# Antibody changes at a Sphingomonas TonB C-terminal domain protein

The target is a TonB C-terminal domain-containing protein from an unclassified Sphingomonas, and the sequence shown may be one domain of it. The site combines a helical surface, bearing both charged and nonpolar side chains, with loops rich in glycine and proline.

Target: MKPYFLAAVMTLLSQAAFAQTAVLPAVPLIPLKQWFHTDDYPPASMRGAEEGDVSVMLSIDPEGKVVGCHVTHGSGHPLLDRATCMLAVRRGRFTPAKDARRRPVASSYVVSDVKWRINGIGAPSGGPPLLEVGPSTMPVSLLGNPRG

Starting antibody Fv: VH: DVQLQESGPSLVKPSQTLSLTCSVTGDSVDLRSWSWIRKFPGNRLEYMGYVDFFGEADYNPSLKSRISITRDTSKNQYYLDLNSVTTEDTATYYCANTNGVYWGQGTLVTVSA VL: DIVLTQSPATLSVTPGNSVSLSCRASQSVRAFLHWYQQKSHESPRLLIKYASIRASGIPSRFRGRGRGTRFRLSINSVETEDFGMYFCQQAGRGNPTFGGGTKLEIK

The predicted pose of the binder on its target:
Amino acid sequence: MKPYFLAAVMTLLSQAAFAQTAVLPAVPLIPLKQWFHTDDYPPASMRGAEEGDVSVMLSIDPEGKVVGCHVTHGSGHPLLDRATCMLAVRRGRFTPAKDARRRPVASSYVVSDVKWRINGIGAPSGGPPLLEVGPSTMPVSLLGNPRG
Amino acid sequence: DVQLQESGPSLVKPSQTLSLTCSVTGDSVDLRSWSWIRKFPGNRLEYMGYVDFFGEADYNPSLKSRISITRDTSKNQYYLDLNSVTTEDTATYYCANTNGVYWGQGTLVTVSA
Amino acid sequence: DIVLTQSPATLSVTPGNSVSLSCRASQSVRAFLHWYQQKSHESPRLLIKYASIRASGIPSRFRGRGRGTRFRLSINSVETEDFGMYFCQQAGRGNPTFGGGTKLEIK
Repeated sequence: MKPYFLAAVMTLLSQAAFAQTAVLPAVPLIPLKQWFHTDDYPPASMRGAEEGDVSVMLSIDPEGKVVGCHVTHGSGHPLLDRATCMLAVRRGRFTPAKDARRRPVASSYVVSDVKWRINGIGAPSGGPPLLEVGPSTMPVSLLGNPRG
Repeated sequence: DVQLQESGPSLVKPSQTLSLTCSVTGDSVDLRSWSWIRKFPGNRLEYMGYVDFFGEADYNPSLKSRISITRDTSKNQYYLDLNSVTTEDTATYYCANTNGVYWGQGTLVTVSA
Repeated sequence: DIVLTQSPATLSVTPGNSVSLSCRASQSVRAFLHWYQQKSHESPRLLIKYASIRASGIPSRFRGRGRGTRFRLSINSVETEDFGMYFCQQAGRGNPTFGGGTKLEIK
């Protein structure tokens, strides 16, 4: 009699039963532009004239909460990269991804090219200084198995 | 609807540590950078330093040896500690967010024997 | 540290007239220059950020211009509520610094 063989089979079936494929992507409840304000520019980055683009991958739980953030493409400036993730975790809210039976499932969500720009600063023409923070394009929800 | 309120002693003796608290309502203290600024008699303003939304601080170099700015996210507060005060530290102390949009009302601290 | 020199130290004006306040930086601060108003017994109030952008709720009679080392704040048709101290602040190099202020008073 091999009770751990039955347990191993039930473990594989449990993983297969919980390996849910999302067919409806996670959708932000709060527009991405509202996650990032010009007033969020880190003071040290402002003084250093640091600029760049940051892309991140978010982990979203079945309740639509952002539970993780990973920088997939950094700006070359650690403060801008950290700020991008922190703001996404703090301000990101989602309708969760859903499987074929419309059950909520964990998912990933990519936020591409969050721009950190100090436009017009130092320009010879004296044009108005503009800060630009936020995504330039609509992110794509990633369908796949959660890590966990 | 962010509001800031300074609290702490109005009188401190020379050589002691001046400790002030800024209580923040209407936002989480870990979402912004927060500063301390003081105004001396004679209307001179001095930027003292800030704590950023990671909890890391940066200070006016003239104060660096005796200043500490910290925060407590569970209380939604941030703090100023200024060691070894003299009468020259007599000023009105303000807490503010670092971009200058939100300010406390200010608290006068007198350093006197 | 960047020294900001404000002039004049005192401006006396009759309400309804226009004034211009000057702030000069010892080195370029690009456009990282802000203007604050402080009335007696009040906290500083942000008027202009980044040399030329009015803060939220600031009347259009307040206008900022300049970049580099020379900056001006204009108040068109001064109102009785505008009297008080005006400070420039730079945040473009090193430790932020303030100017010495201009007192705007009734003539």

All structures and binding outcomes here are computed, with no experimental measurement behind them. Numbering runs sequentially along each chain. Binder residues are marked VH or VL, and each candidate is made from, and compared with, the running best.

In the starting model, VH D30, E56 and D58 form salt bridges with target R90, R82 and R47, respectively. VH F53 and F54 cover a helical patch around target A83 and M86, while VL meets target M46 and the loop from I121 to P129.

## VL I53->Q

Following VL I53->Q, the complex shows essentially unchanged predicted binding. The CDR-L2 isoleucine only grazes target P129, and glutamine brushes P129 and L130. So peripheral a position probably gains or loses little by becoming polar. The starting design remains the running best.

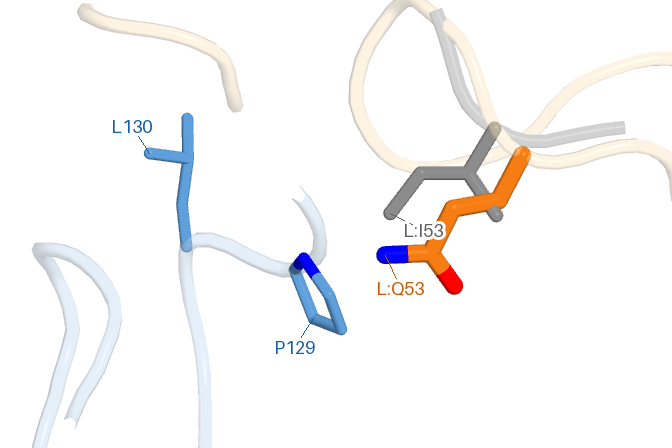
VL I53->Q near target P129 and L130, with the old side chain gray, the new one orange and target residues blue. Here and below, any dashes link polar atoms that lie close in one sampled model; the text follows the consensus of the predictions, so the two can differ.

## VH F53->Y / VL A31->L / VL Y50->R

VH F53->Y / VL A31->L / VL Y50->R is likely a setback. Originally, VH F53 rests against target A83 and M86, VL A31 against P129, and VL Y50 against M46, P129 and L131. The candidate cannot be placed reliably, so its contacts are unknown. Adding a hydroxyl, bulk and a charge at nonpolar contacts could each be costly, but their effects cannot be separated. None is kept.

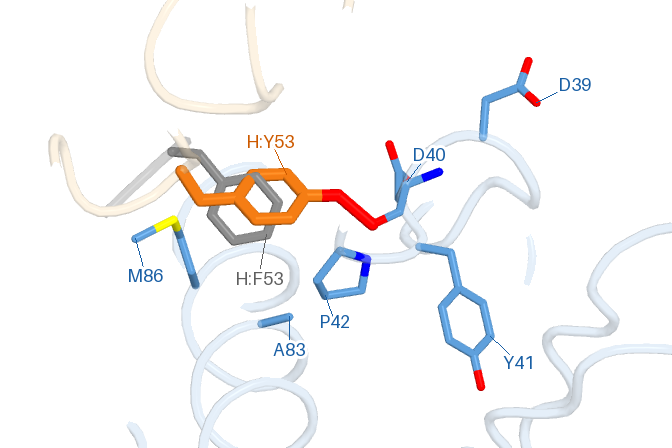
VH F53->Y, shown with target D39, D40, A83 and M86.

## VL F32->W

There is reason to expect that VL F32->W makes binding neither stronger nor weaker. The CDR-L1 phenylalanine lies against target M46, I118 and I121. Tryptophan keeps M46 and I118 and reaches R47 and A49, but leaves I121. The larger ring appears to trade one contact for others, and it is not adopted.

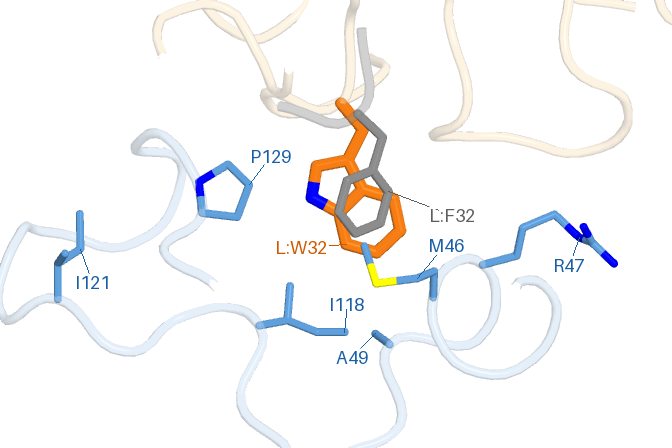
VL F32->W among target M46, R47, A49, I118 and I121.

## VL G92->L

The model suggests that VL G92->L leaves affinity about where it was. Glycine in CDR-L3 skims target R47, and leucine touches M46 and R47 just as lightly. The added side chain seems to bury too little surface to matter, and glycine stays.

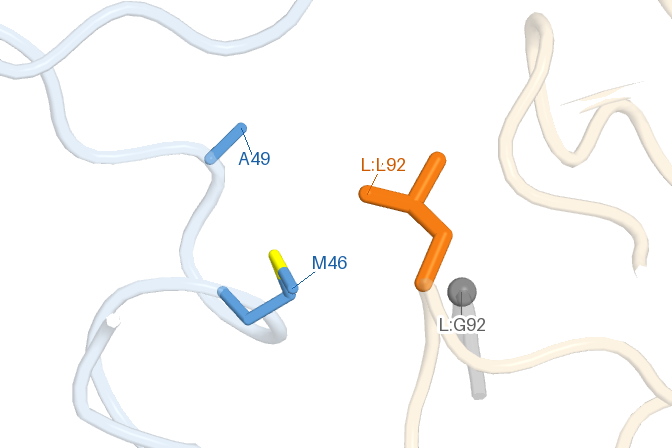
VL G92->L beside target M46 and A49.

## VH F54->W

The VH F54->W variant is predicted to bind much worse. This CDR-H2 phenylalanine sits against target L79, A83, M86 and R82, an arginine whose aliphatic stem can serve as nonpolar surface. With tryptophan, no dependable bound structure emerges. The indole may be too large for the patch, although no contacts are available to confirm this. Phenylalanine is retained.

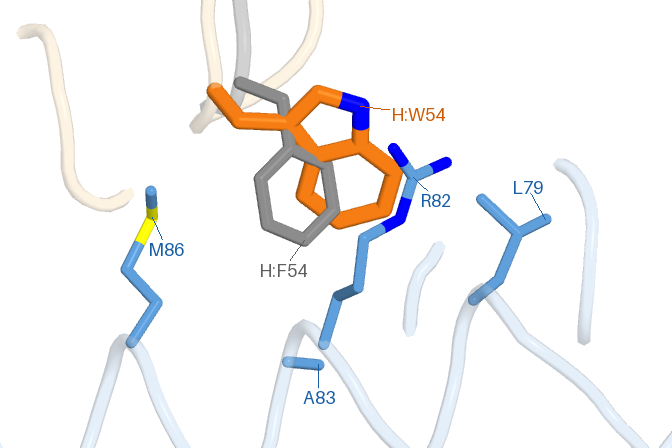
VH F54->W at target L79, R82, A83 and M86.

## VH F53->L / VL R93->G / VL G94->E

The VH F53->L / VL R93->G / VL G94->E mutant looks like an improvement in predicted binding. VH L53 replaces the ring's packing against target A83 and M86 with light contact across D40, A83, M86 and R90. In CDR-L3, VL R93 has no persistent partner, whereas G93 grazes target R47, as position 94 does before and after. VH L31 also gains a backbone hydrogen bond with target R91.

Removing an arginine and adding a glutamate may suit this arginine-rich surface, though no new salt bridge appears and no single change can be credited. All three enter the new running best.

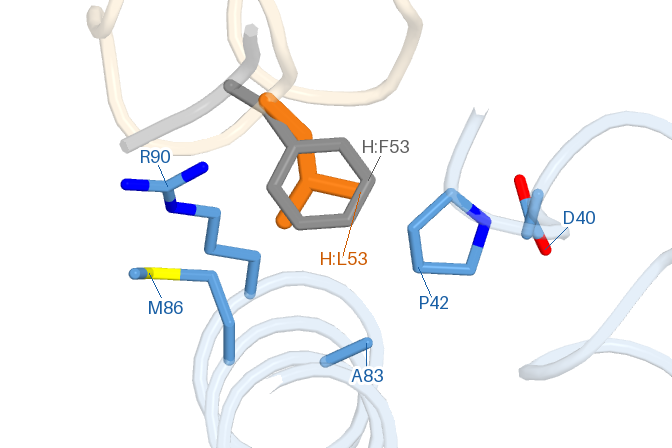
VH F53->L near target D40, A83, M86 and R90.

## VH S33->A / VH Y50->G / VL A31->S

Following VH S33->A / VH Y50->G / VL A31->S, the modelled complex shows impaired binding. VH A33 preserves serine's contact with target P43. VH Y50, in CDR-H2, lies against P43 and hydrogen-bonds to target R47, and glycine does neither. VL S31 loses alanine's faint contact with target G127, and VH D30 no longer leans on target R90. Losing the tyrosine is a plausible cause, but this candidate does not isolate it. The changes are dropped.

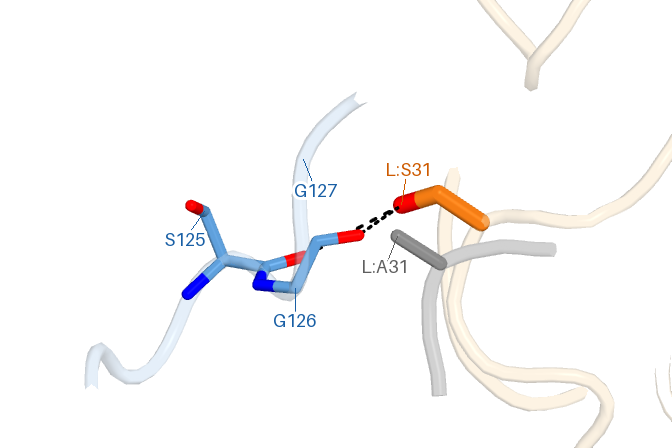
VL A31->S near target S125, G126 and G127.

## VH T98->Y

VH T98->Y is likely an improvement. In the running best, this CDR-H3 threonine only just reaches target P43, whereas tyrosine settles against it. Aromatic faces pair well with proline rings, which may explain the predicted gain despite looser contact between VL I53 and target P128. This candidate becomes the running best.

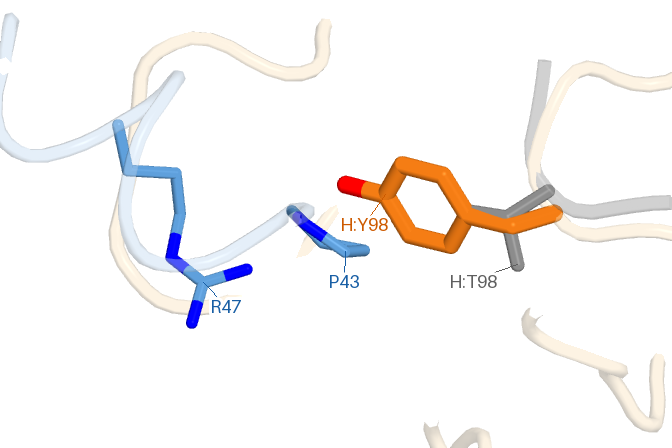
VH T98->Y beside target P43 and R47.

## VH Y50->L / VH E56->D / VH Y98->L

There is reason to expect that VH Y50->L / VH E56->D / VH Y98->L makes binding much weaker. Both leucines still meet target P43, but the hydrogen bond from VH Y50 to target R47 disappears. VH D56, one methylene shorter than glutamate, merely brushes target R82 instead of forming a salt bridge. The lost polar bonds and aromatic faces may all contribute, in unknown shares. The running best stands.

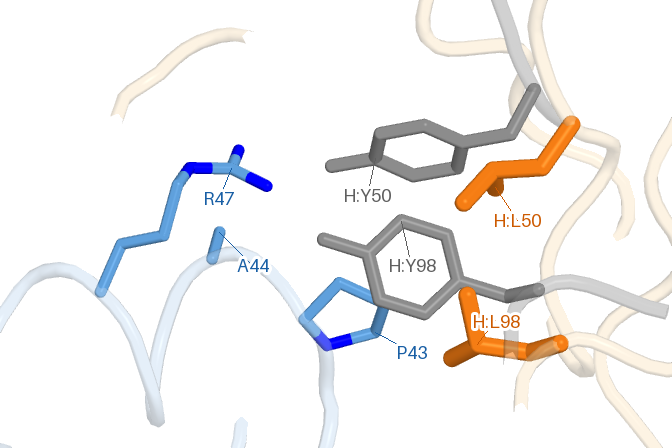
VH Y50->L and VH Y98->L around target P43, A44 and R47.

## VH F54->V

The model suggests that VH F54->V leaves affinity roughly unchanged. Valine holds target L79, R82 and M86 but gives up A83, which VH L53 takes over while releasing M86. VH Y50 and VL I53 gain packing against target R47 and P128, respectively, and VL R30 loses a hydrogen bond to the R47 backbone. The patch apparently accepts a smaller nonpolar group more readily than a larger one. VH F54 stays.

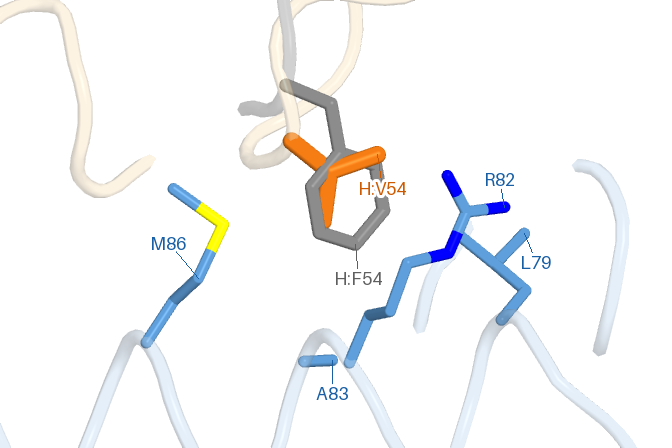
VH F54->V facing target L79, R82, A83 and M86.

## VH N99->H

The VH N99->H variant is expected to bind about as well. The CDR-H3 asparagine hydrogen-bonds to the backbone of target D39, while histidine simply rests against that residue. VL R30 gains a hydrogen bond to the target M46 backbone. The exchanges may cancel, and the change is not carried forward.

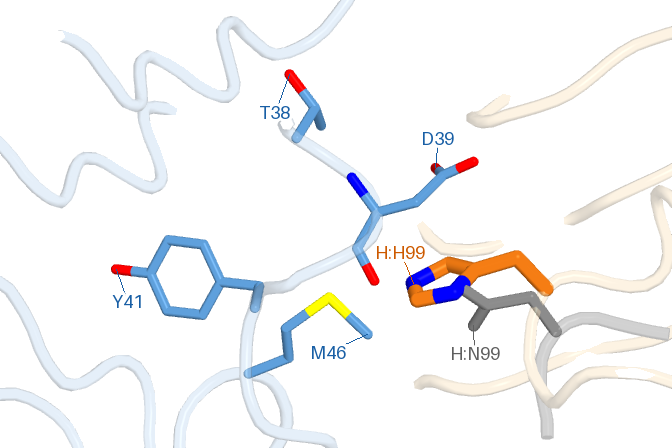
VH N99->H near target T38, D39, Y41 and M46.

## VH Y50->T

The VH Y50->T mutant looks like a step backward in predicted binding. Threonine makes no lasting target contact, forfeiting both the packing against P43 and the hydrogen bond to R47. VL R30 also loses its bond to the target R47 backbone. This single change isolates the tyrosine's value: threonine has a hydroxyl too, but seems to lack the reach. Tyrosine is kept.

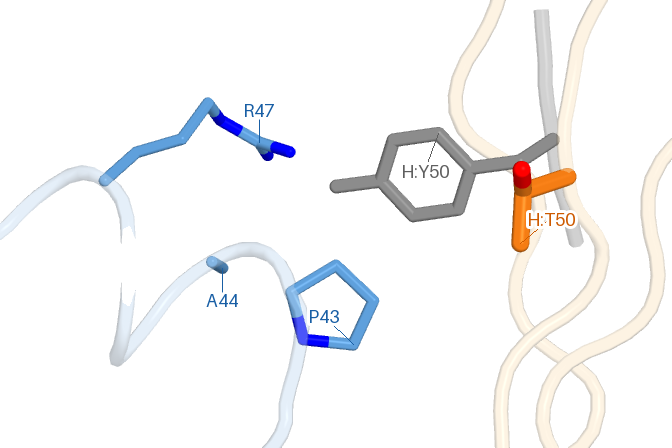
VH Y50->T with target P43, A44 and R47.

## VL I53->T

Following VL I53->T, the complex shows much the same computed binding. Isoleucine and threonine both skim target P128, consistent with an edge position indifferent to polarity. Framework residue VL R67 gains contact with target P124, without evident benefit. The running best is unchanged.

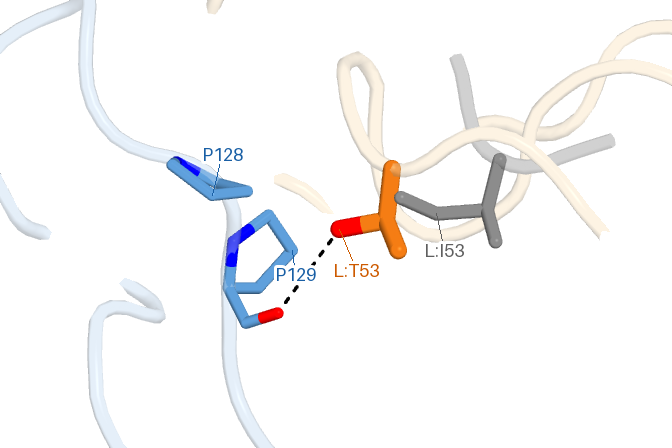
VL I53->T next to target P128 and P129.

## VL I53->Y

VL I53->Y is likely a wash. Tyrosine exchanges the slight touch on target P128 for firmer contact with L130. Even added packing seems to count for little at this rim, and isoleucine remains.

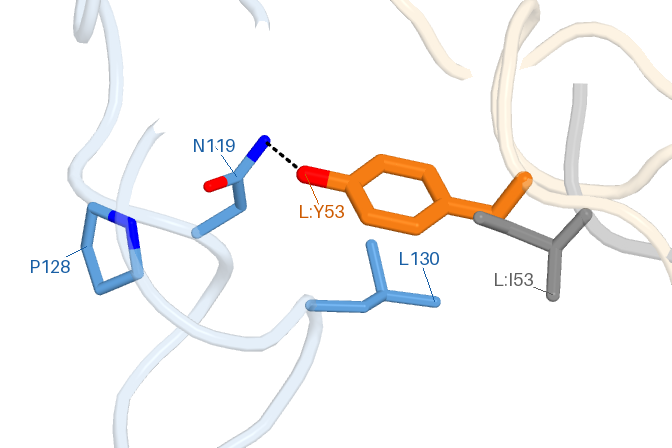
VL I53->Y near target N119, P128 and L130.

## VL F32->L

There is reason to expect that VL F32->L makes binding stronger. In the running best, phenylalanine packs only against target M46, whereas leucine engages both M46 and I121. VL R30 and R67 gain hydrogen bonds to the backbones of target M46 and G122, respectively. A compact, flexible side chain may let these surfaces close together better than either aromatic ring does. This candidate becomes the running best.

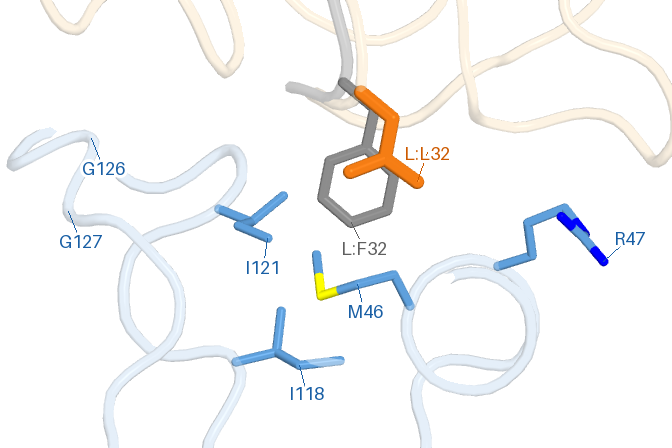
VL F32->L among target M46, R47, I118 and I121.

## VH F54->L

The model suggests that VH F54->L leaves affinity near its previous level. Like valine, leucine retains target L79, R82 and M86 and loses A83, again suggesting that a ring is optional here. VL R67 loses its hydrogen bond to the target G122 backbone without apparent cost. The change is not adopted.

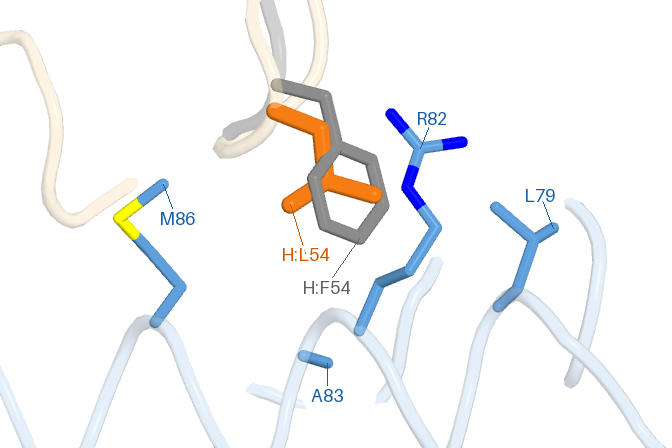
VH F54->L against target L79, R82, A83 and M86.

## The resulting design

The best design overall carries VH F53->L / VH T98->Y / VL F32->L / VL R93->G / VL G94->E. It is predicted to bind far better than the start, and its interface is modelled with confidence.

Final Fv: VH: DVQLQESGPSLVKPSQTLSLTCSVTGDSVDLRSWSWIRKFPGNRLEYMGYVDLFGEADYNPSLKSRISITRDTSKNQYYLDLNSVTTEDTATYYCANYNGVYWGQGTLVTVSA VL: DIVLTQSPATLSVTPGNSVSLSCRASQSVRALLHWYQQKSHESPRLLIKYASIRASGIPSRFRGRGRGTRFRLSINSVETEDFGMYFCQQAGGENPTFGGGTKLEIK

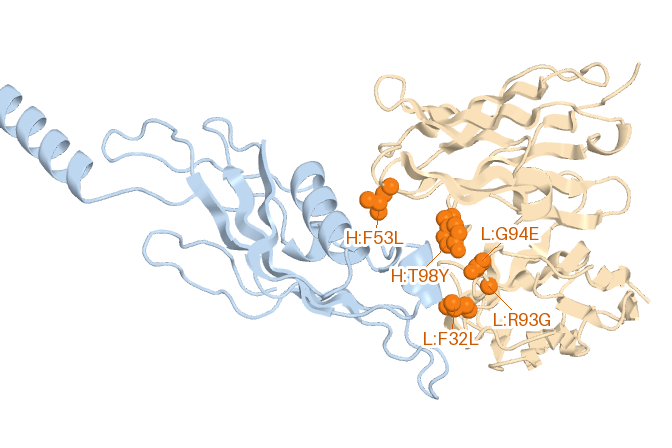
The final complex, with the target pale blue, the binder pale orange and side chains that differ from the start as orange spheres.

## What this target wants from a binder

The predictions favor tyrosines at VH 50 and 98 against target P43, with VH Y50 also hydrogen-bonding to R47. At target M46 and I121 they favor leucine at VL 32 over an aromatic ring, alongside VL Y50. The target patch formed by L79, R82, A83 and M86 accepts phenylalanine, leucine or valine at VH 54.

Acidic VH D30, E56 and D58 pair with target R90, R82 and R47 in the final model, though none is tested alone. VH L53 and VL G93 and E94 are supported only as a set. VL 53, VL 92 and VH 99 tolerate the replacements tried but offer no predicted gain.

The predictions most clearly disfavor tryptophan at VH 54 and a short side chain at VH 50. Shortening VH E56 and putting arginine at VL 50 also merit caution, although each appears only in combination with other changes.